# Mutating a minibinder against a PqqD family peptide chaperone

The starting design is a 76-residue minibinder modelled against the HPr-rel-A system PqqD family peptide chaperone of Azonexus sp. All structures and binding effects here are model predictions, and experiments might show otherwise.

Target sequence: MRVNERFLIHRWADGCAVFDQDSGNTHALDVASCAGFDAIRNNESASAAIEGAIRRQWPEKEGEAVAALVQSCLERLEACGLIQAGTAN

Starting binder: MEKLEKKLKRAIKRVEKITGYKVELEYKDSGNGFDYFEVRVYTKKGPLPRRFKFYESVVNFSEERIVEIILTFLNQ

Here is the predicted structure of the unmutated complex.
């Protein structure tokens, strides 16, 4: 079977859970990380999706702080094996 | 991580009560700054447990959400 077999995802308003069939692990993710993962699956910018999610949660947060949170989400997704190194851009 | 741990302990007890499966909780220091709690559920489908990872970023999940995540994926 070839269609999206590696990852199974369930979404809720406050986050998502991603089952990785290769590892057998299920990852519980916050809303911003979910947005980044979803963007990667759709060949879209993970950075932009994560930033959008963060700005919706905290619309008045300073840009430098938002950028740091975006980077942290990308690094977490990479560390859990949900995105490949260097695909965050 | 202490707030998330308390919720996980309560959620695990509920999962054990609902399913009858043995559930373990272990803190994992990944060494890369992204520590997490690993929840392992031992089902009847084999010797290997189903593993769930909860990072600090989900500290605001309710106990009910955590239970729902675990139950949803036990049949995978």
């Amino acid at each position: 079977m070839r269609v999206n077999e590696r990852f199974l995802i369930h979404r809720w308003a406050d986050g998502c859970a991603v089952f990785d069939q290769d590892s057998g692990n299920t990852h519980a993710l916050d809303v911003a990380s979910c947005a980044g993962f979803d963007a990667i699956r759709n060949n879209e910018s993970a950075s932009a999706a994560i930033e959008g999610a963060i700005r919706r949660q905290w619309p008045e947060k300073e840009g430098e702080a938002v950028a740091a949170l975006v980077q942290s989400c990308l690094e977490r997704l990479e560390a859990c094996g949900l995105i490949q190194a260097g695909t965050a851009n | 991580m202490e707030k998330l741990e308390k919720k996980l302990k309560r959620a695990i007890k509920r999962v054990e009560k609902i399913t009858g499966y043995k559930v373990e909780l272990e803190y994992k220091d990944s060494g890369n700054g992204f520590d997490y709690f690993e929840v392992r559920v031992y089902t009847k489908k084999g010797p290997l447990p189903r593993r769930f990872k909860f990072y600090e970023s989900v500290v605001n999940f309710s106990e009910e959400r955590i239970v729902e995540i675990i139950l949803t994926f036990l049949n995978q």

The binder's third strand pairs with the target's sheet, with Arg51 and Lys53 forming backbone hydrogen bonds to target Thr26 and Ala28. Its second helix lies across that sheet, placing Phe73 among target Leu8, His10, Ala17, Phe19 and Thr26, while Arg65 forms a salt bridge with target Asp14. Binder loop residues Phe34 and Tyr55 reach a target helix around Arg76.

Each variant is compared with the parent sequence, the best design up to that point. Mutated positions are the binder's, and the residues they contact are the target's.

## V58L

The V58L variant's affinity is estimated to be close to that of the parent sequence. The longer loop side chain keeps Asp30 but leaves Leu29, and small gains and losses elsewhere may cancel.

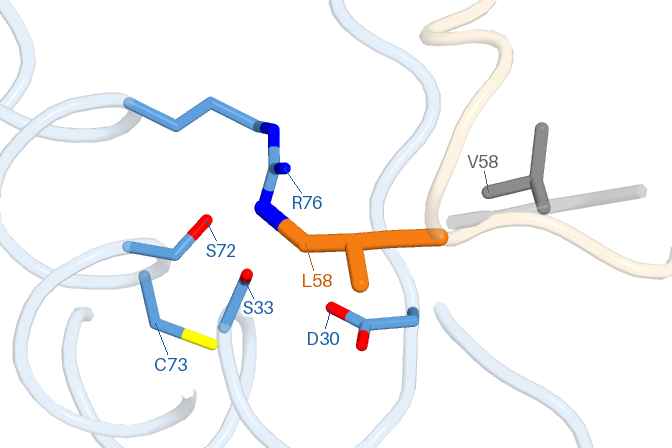
V58L near target Asp30, Ser33 and Arg76, with the old side chain gray, the new one orange and target residues blue. Here and below, any dashes link polar atoms that lie close in one sampled model; only those that persist from model to model count as bonds in the text.

## K53E

For K53E, the predicted outcome is essentially unchanged affinity. Glutamate trades lysine's contact with Asn25 for a hydrogen bond to His27. The backbone pairing persists, which may explain why reversing the charge matters so little.

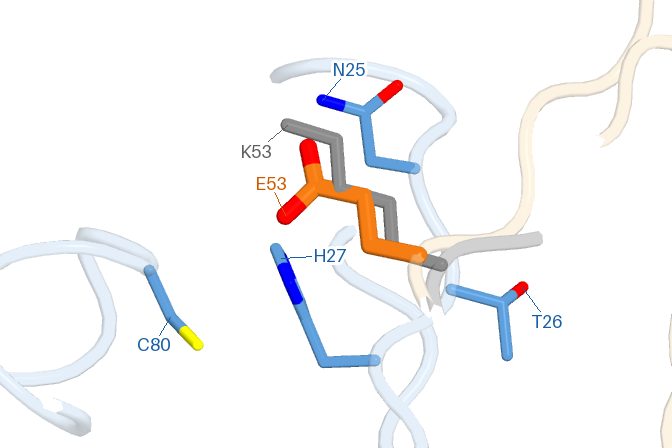
K53E beside target Asn25, Thr26 and His27.

## Y55F

Y55F probably makes no real difference to predicted affinity. Phenylalanine rests against Arg76 and Cys80 as tyrosine does, suggesting that the hydroxyl is dispensable.

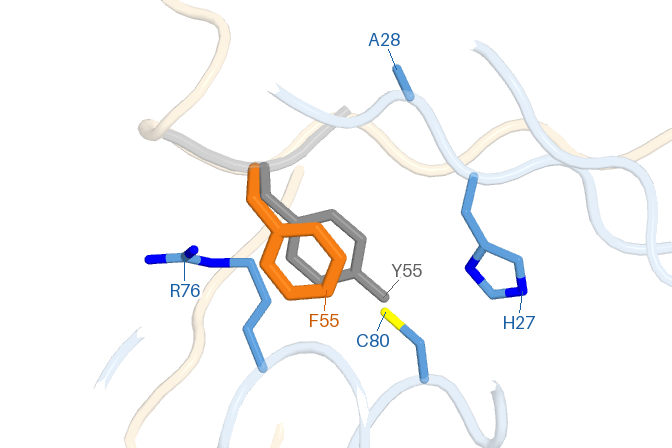
Y55F with target His27, Arg76 and Cys80.

## K53Q+F54I

When it comes to K53Q+F54I, modelled binding gets worse. Gln53 keeps the strand pairing and exchanges Asn25 for a hydrogen bond to His27, while Ile54 only grazes the Ala28 that phenylalanine covers. Losing the broad ring is a plausible cause, although neither mutation is tested alone.

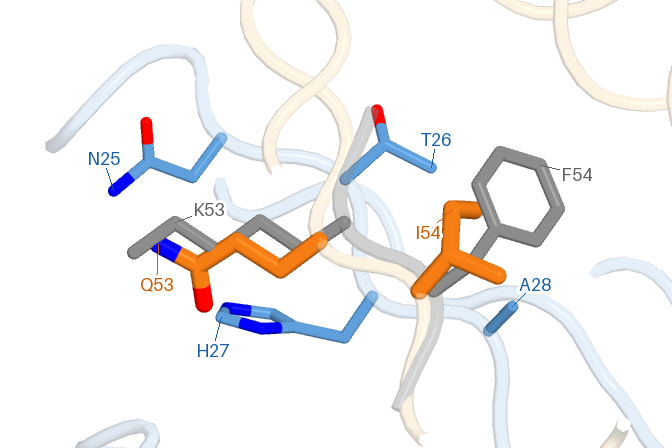
K53Q+F54I along target Asn25 to Ala28.

## K53S+F61N+F73L+Q76F

With K53S+F61N+F73L+Q76F, the predicted association deteriorates sharply. Ser53 retains only its backbone bonds, and Asn61 leaves Gly15 and scarcely reaches Asp14. Leu73 keeps Ala17 and Thr26 but gives up Leu8, His10 and Phe19, while Phe76 loses glutamine's hold on Leu8 and Phe19. Thinner coverage of the sheet probably contributes, but the cost cannot be assigned to one mutation.

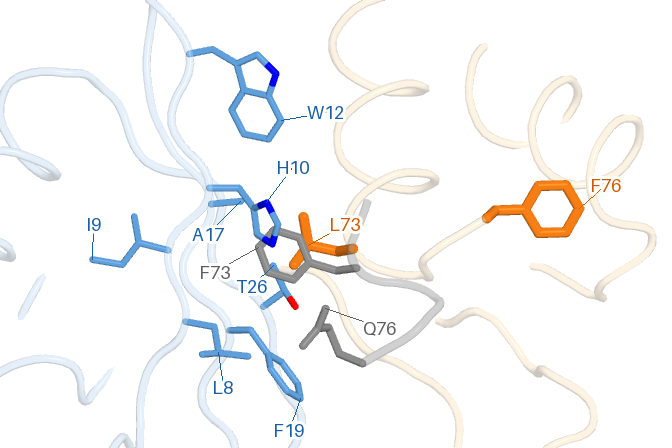
F73L+Q76F over target Leu8, His10, Ala17, Phe19 and Thr26.

## K53V+V58R

The estimated affinity of K53V+V58R is similar to that of the parent sequence. Val53 preserves the pairing and touches His27 instead of Asn25. Arg58 moves from Leu29 and Asp30 to target Leu69, but binder Tyr55 and Val59 pick up the vacated contacts, perhaps compensating.

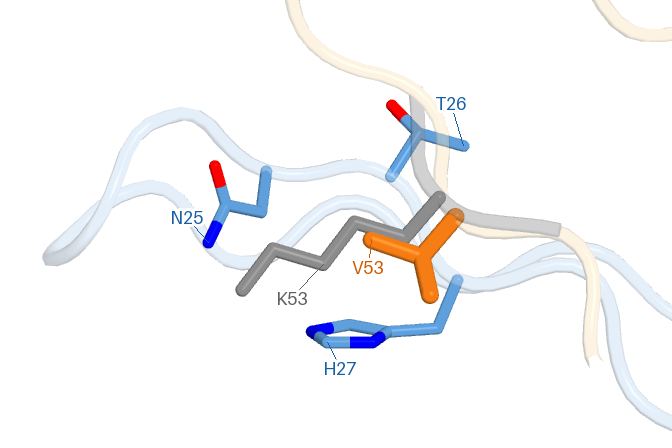
K53V next to target Asn25, Thr26 and His27.

## E68Q+I69V

For E68Q+I69V, the prediction is a gain of affinity, and this variant becomes the parent sequence. Gln68 still lies against Trp12, though here without glutamate's hydrogen bond. Val69 keeps isoleucine's contacts with Trp12 and Ala17, and binder Phe73 now also reaches Ile9. A smaller side chain may let the helix settle, or removing a negative charge may help near target Asp14; the pair does not separate these possibilities.

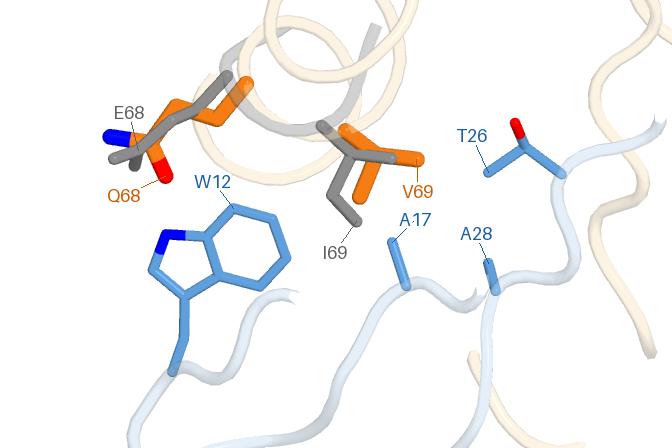
E68Q+I69V facing target Trp12, Ala17 and Ala28.

## K53H

K53H probably leaves computed affinity where it is. Histidine keeps the backbone bonds and the Asn25 contact and adds His27, but this is not enough to displace the parent sequence.

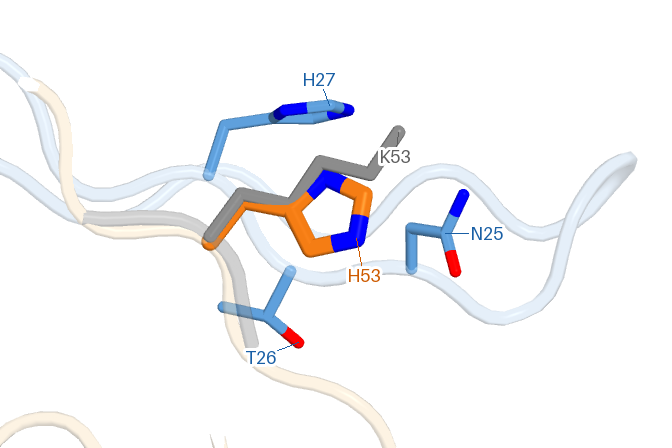
K53H with target Asn25, Thr26 and His27.

## Y55Q

As for Y55Q, predicted binding gets better, and the mutation is carried forward. In the parent sequence, tyrosine touches Arg76 and Cys80 and hydrogen-bonds to His27. Glutamine keeps only Arg76, and binder Ser57 loses its hydrogen bond and packing with Asp30. These losses do not explain the gain, but the site evidently needs no aromatic ring.

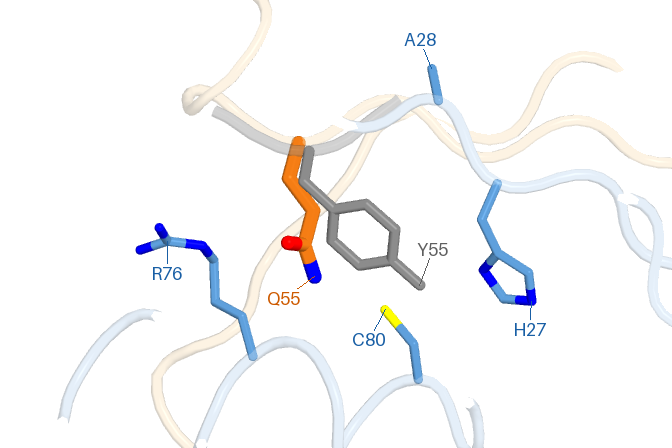
Y55Q among target His27, Arg76 and Cys80.

## F61Y+F73W

With F61Y+F73W, the modelled association weakens greatly. Tyr61 shifts from Asp14 and Gly15 to Ala28, hydrogen-bonding to the backbone of Cys16 and Leu29. Trp73 retains most of phenylalanine's partners but loses His10. Binder Gln68, which both touches and hydrogen-bonds to Trp12 in the current parent sequence, detaches. Either larger ring could be unseating the helix, at a cost the new hydrogen bonds apparently cannot repay.

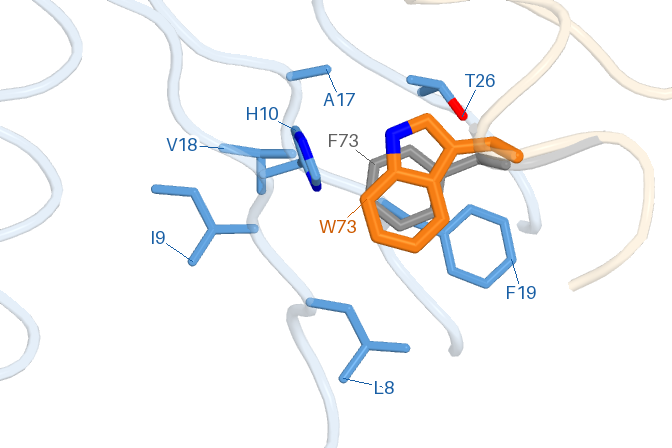
F73W above target Leu8, Ile9, His10, Ala17 and Phe19.

## K53H with glutamine at position 55

In this background, the K53H variant's affinity is estimated to be near that of the parent sequence. Histidine again adds His27, while binder Gln68 loses its hydrogen bond to Trp12 and binder Gln76 leaves Leu8. Lysine is retained.

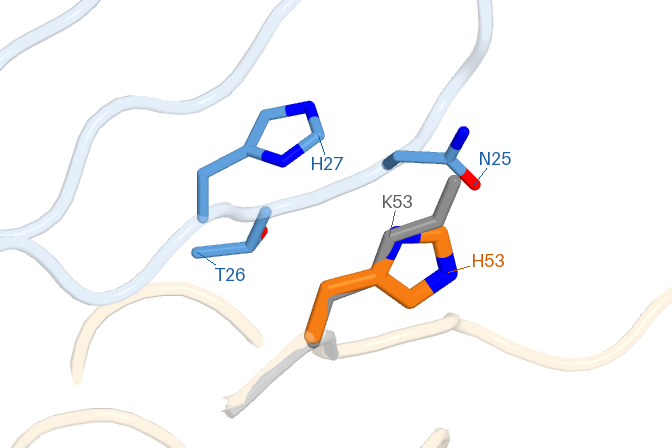
K53H alongside target Asn25, Thr26 and His27.

## S57L

For S57L, a large loss of affinity is predicted. Serine now sits against Arg76, whereas leucine finds no lasting partner. Binder Val58 also loses Ala28, and Gln68 releases Trp12. This spread suggests that a bulky hydrophobic residue disturbs the loop and, through it, the seating of the helix.

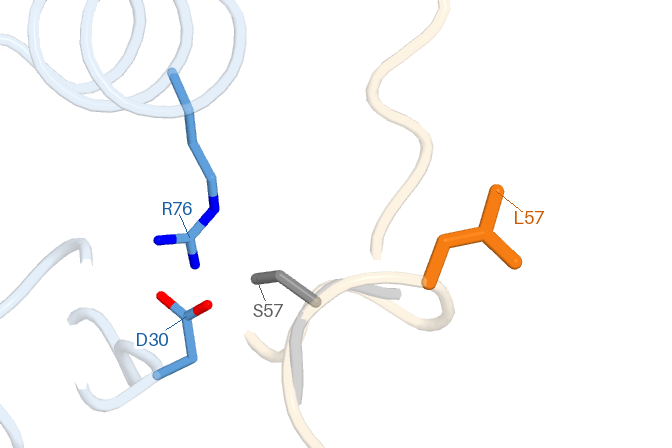
S57L near target Asp30 and Arg76.

## K28I+K53H+Q55L+I66Y

K28I+K53H+Q55L+I66Y probably brings a gain in predicted affinity, and all four mutations enter the parent sequence. His53 adds His27, Leu55 takes over glutamine's contact with Arg76, and binder Val69 gains target Ala28. Binder positions 28 and 66 make no stable target contact before or after, so any effect there is presumably indirect. Leucine could suit the aliphatic stem of Arg76, but no single mutation can be credited, and K53H alone is neutral in earlier backgrounds.

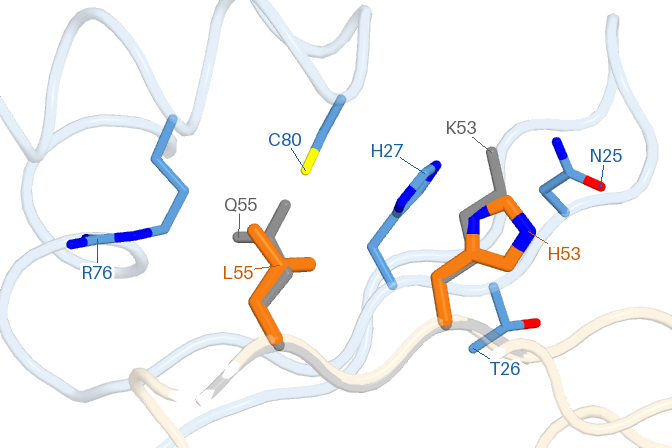
K53H+Q55L with target Asn25, His27, Arg76 and Cys80.

## F73Y

Turning to F73Y, modelled binding stays about level, so phenylalanine remains. Tyrosine keeps Leu8, His10, Ala17 and Phe19, exchanging packing on Ile9 and Thr26 for hydrogen bonds to the backbone of Ile9 and His10. Those bonds may just offset the cost of burying a hydroxyl.

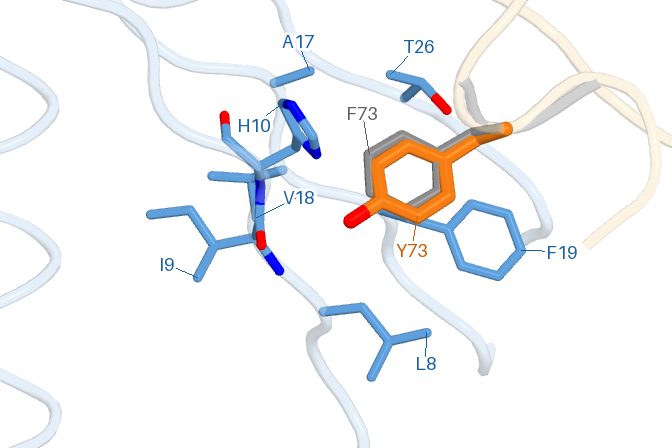
F73Y amid target Leu8, Ile9, His10, Ala17 and Phe19.

## T72Y

With T72Y, the computed association seems to deteriorate. Tyrosine touches only His10, as threonine does, while binder Val69 loses Ala28 and binder Gln76 loses Leu8. The extra bulk may nudge the helix away from the sheet.

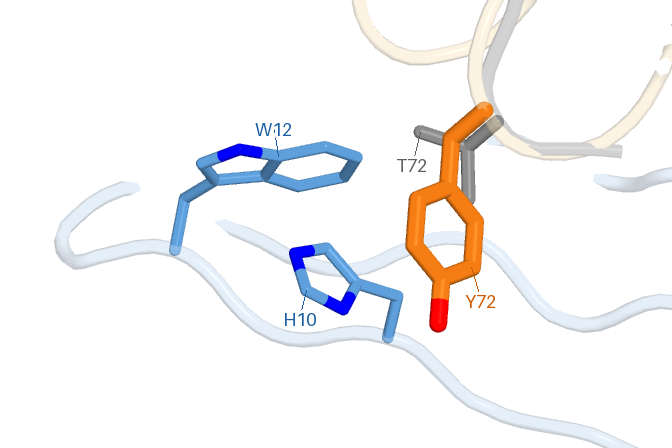
T72Y beside target His10 and Trp12.

## S57Q+F61H+V69Y+F73V

The affinity of S57Q+F61H+V69Y+F73V is estimated to be far below that of the parent sequence. The complex cannot be modelled reliably, so the new contacts are unknown. Tyrosine might crowd the space by Trp12, Ala17 and Ala28, and valine might underfill the Phe73 site, but the loop residues facing Arg76 and Asp14 change as well.

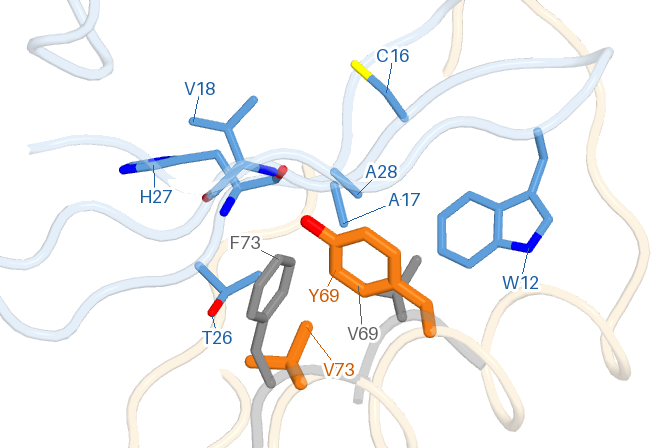
V69Y+F73V laid onto the pose of the parent sequence, near target Trp12, Ala17, Thr26 and Ala28.

## F34L+R51Q+F52W+F61K

For F34L+R51Q+F52W+F61K, the predicted outcome is a severe loss of affinity, again without a trustworthy binding arrangement. In the parent sequence, Phe34 covers Glu75, Arg76 and Ala79, Arg51 and Phe52 engage Thr26, and Phe61 rests on Asp14 and Gly15. Altering these separate supports together may be too disruptive, though their individual effects are unresolved.

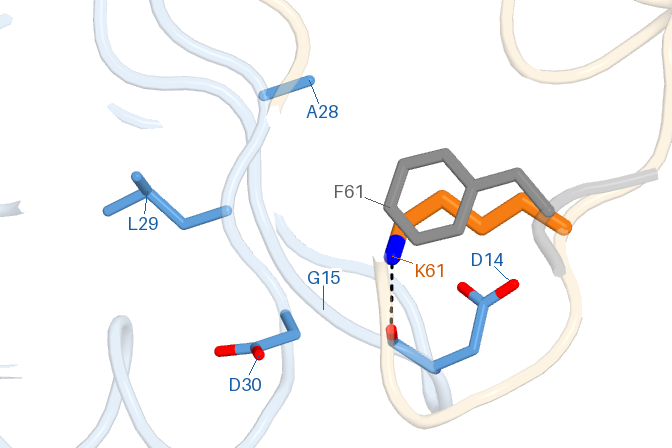
F61K with target Asp14, Gly15 and Ala28.

## The resulting design

The best design overall carries K28I+K53H+Y55L+I66Y+E68Q+I69V. It is predicted to bind far better than the starting design, with a confidently modelled interface.

Final binder: MEKLEKKLKRAIKRVEKITGYKVELEYIDSGNGFDYFEVRVYTKKGPLPRRFHFLESVVNFSEERYVQVILTFLNQ

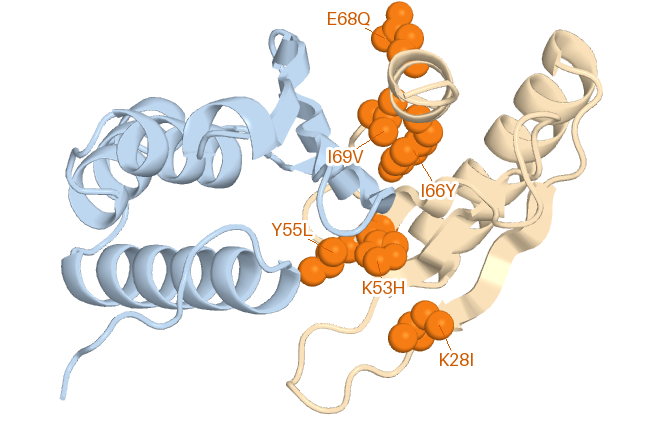
The final complex, with the target pale blue, the binder pale orange and side chains that differ from the start as orange spheres.

## What the target asks of a binder

The predictions favor a strand paired with target Thr26 and Ala28, together with a helix seated closely on the sheet. Binder position 53 contributes mainly backbone bonds and accepts varied side chains, while its neighbor at 54 appears better kept as phenylalanine.

On the helix, position 73 suits phenylalanine or tyrosine over target Leu8, His10, Ala17 and Phe19. Gln68 with Val69 is the favored pairing at target Trp12, and threonine outperforms tyrosine at position 72. Arg65 retains its salt bridge to target Asp14, although its contribution is untested.

In the loops, the predictions favor glutamine or, among other mutations, leucine at position 55 against target Arg76, and small, polar serine at 57. Position 58 is permissive. Phe61 is best left in place, since every variant replacing it fares much worse in the models, though always with other mutations present. The clearest changes to avoid are leucine at 57 and tyrosine at 72, along with combinations that put leucine, valine or tryptophan at 73.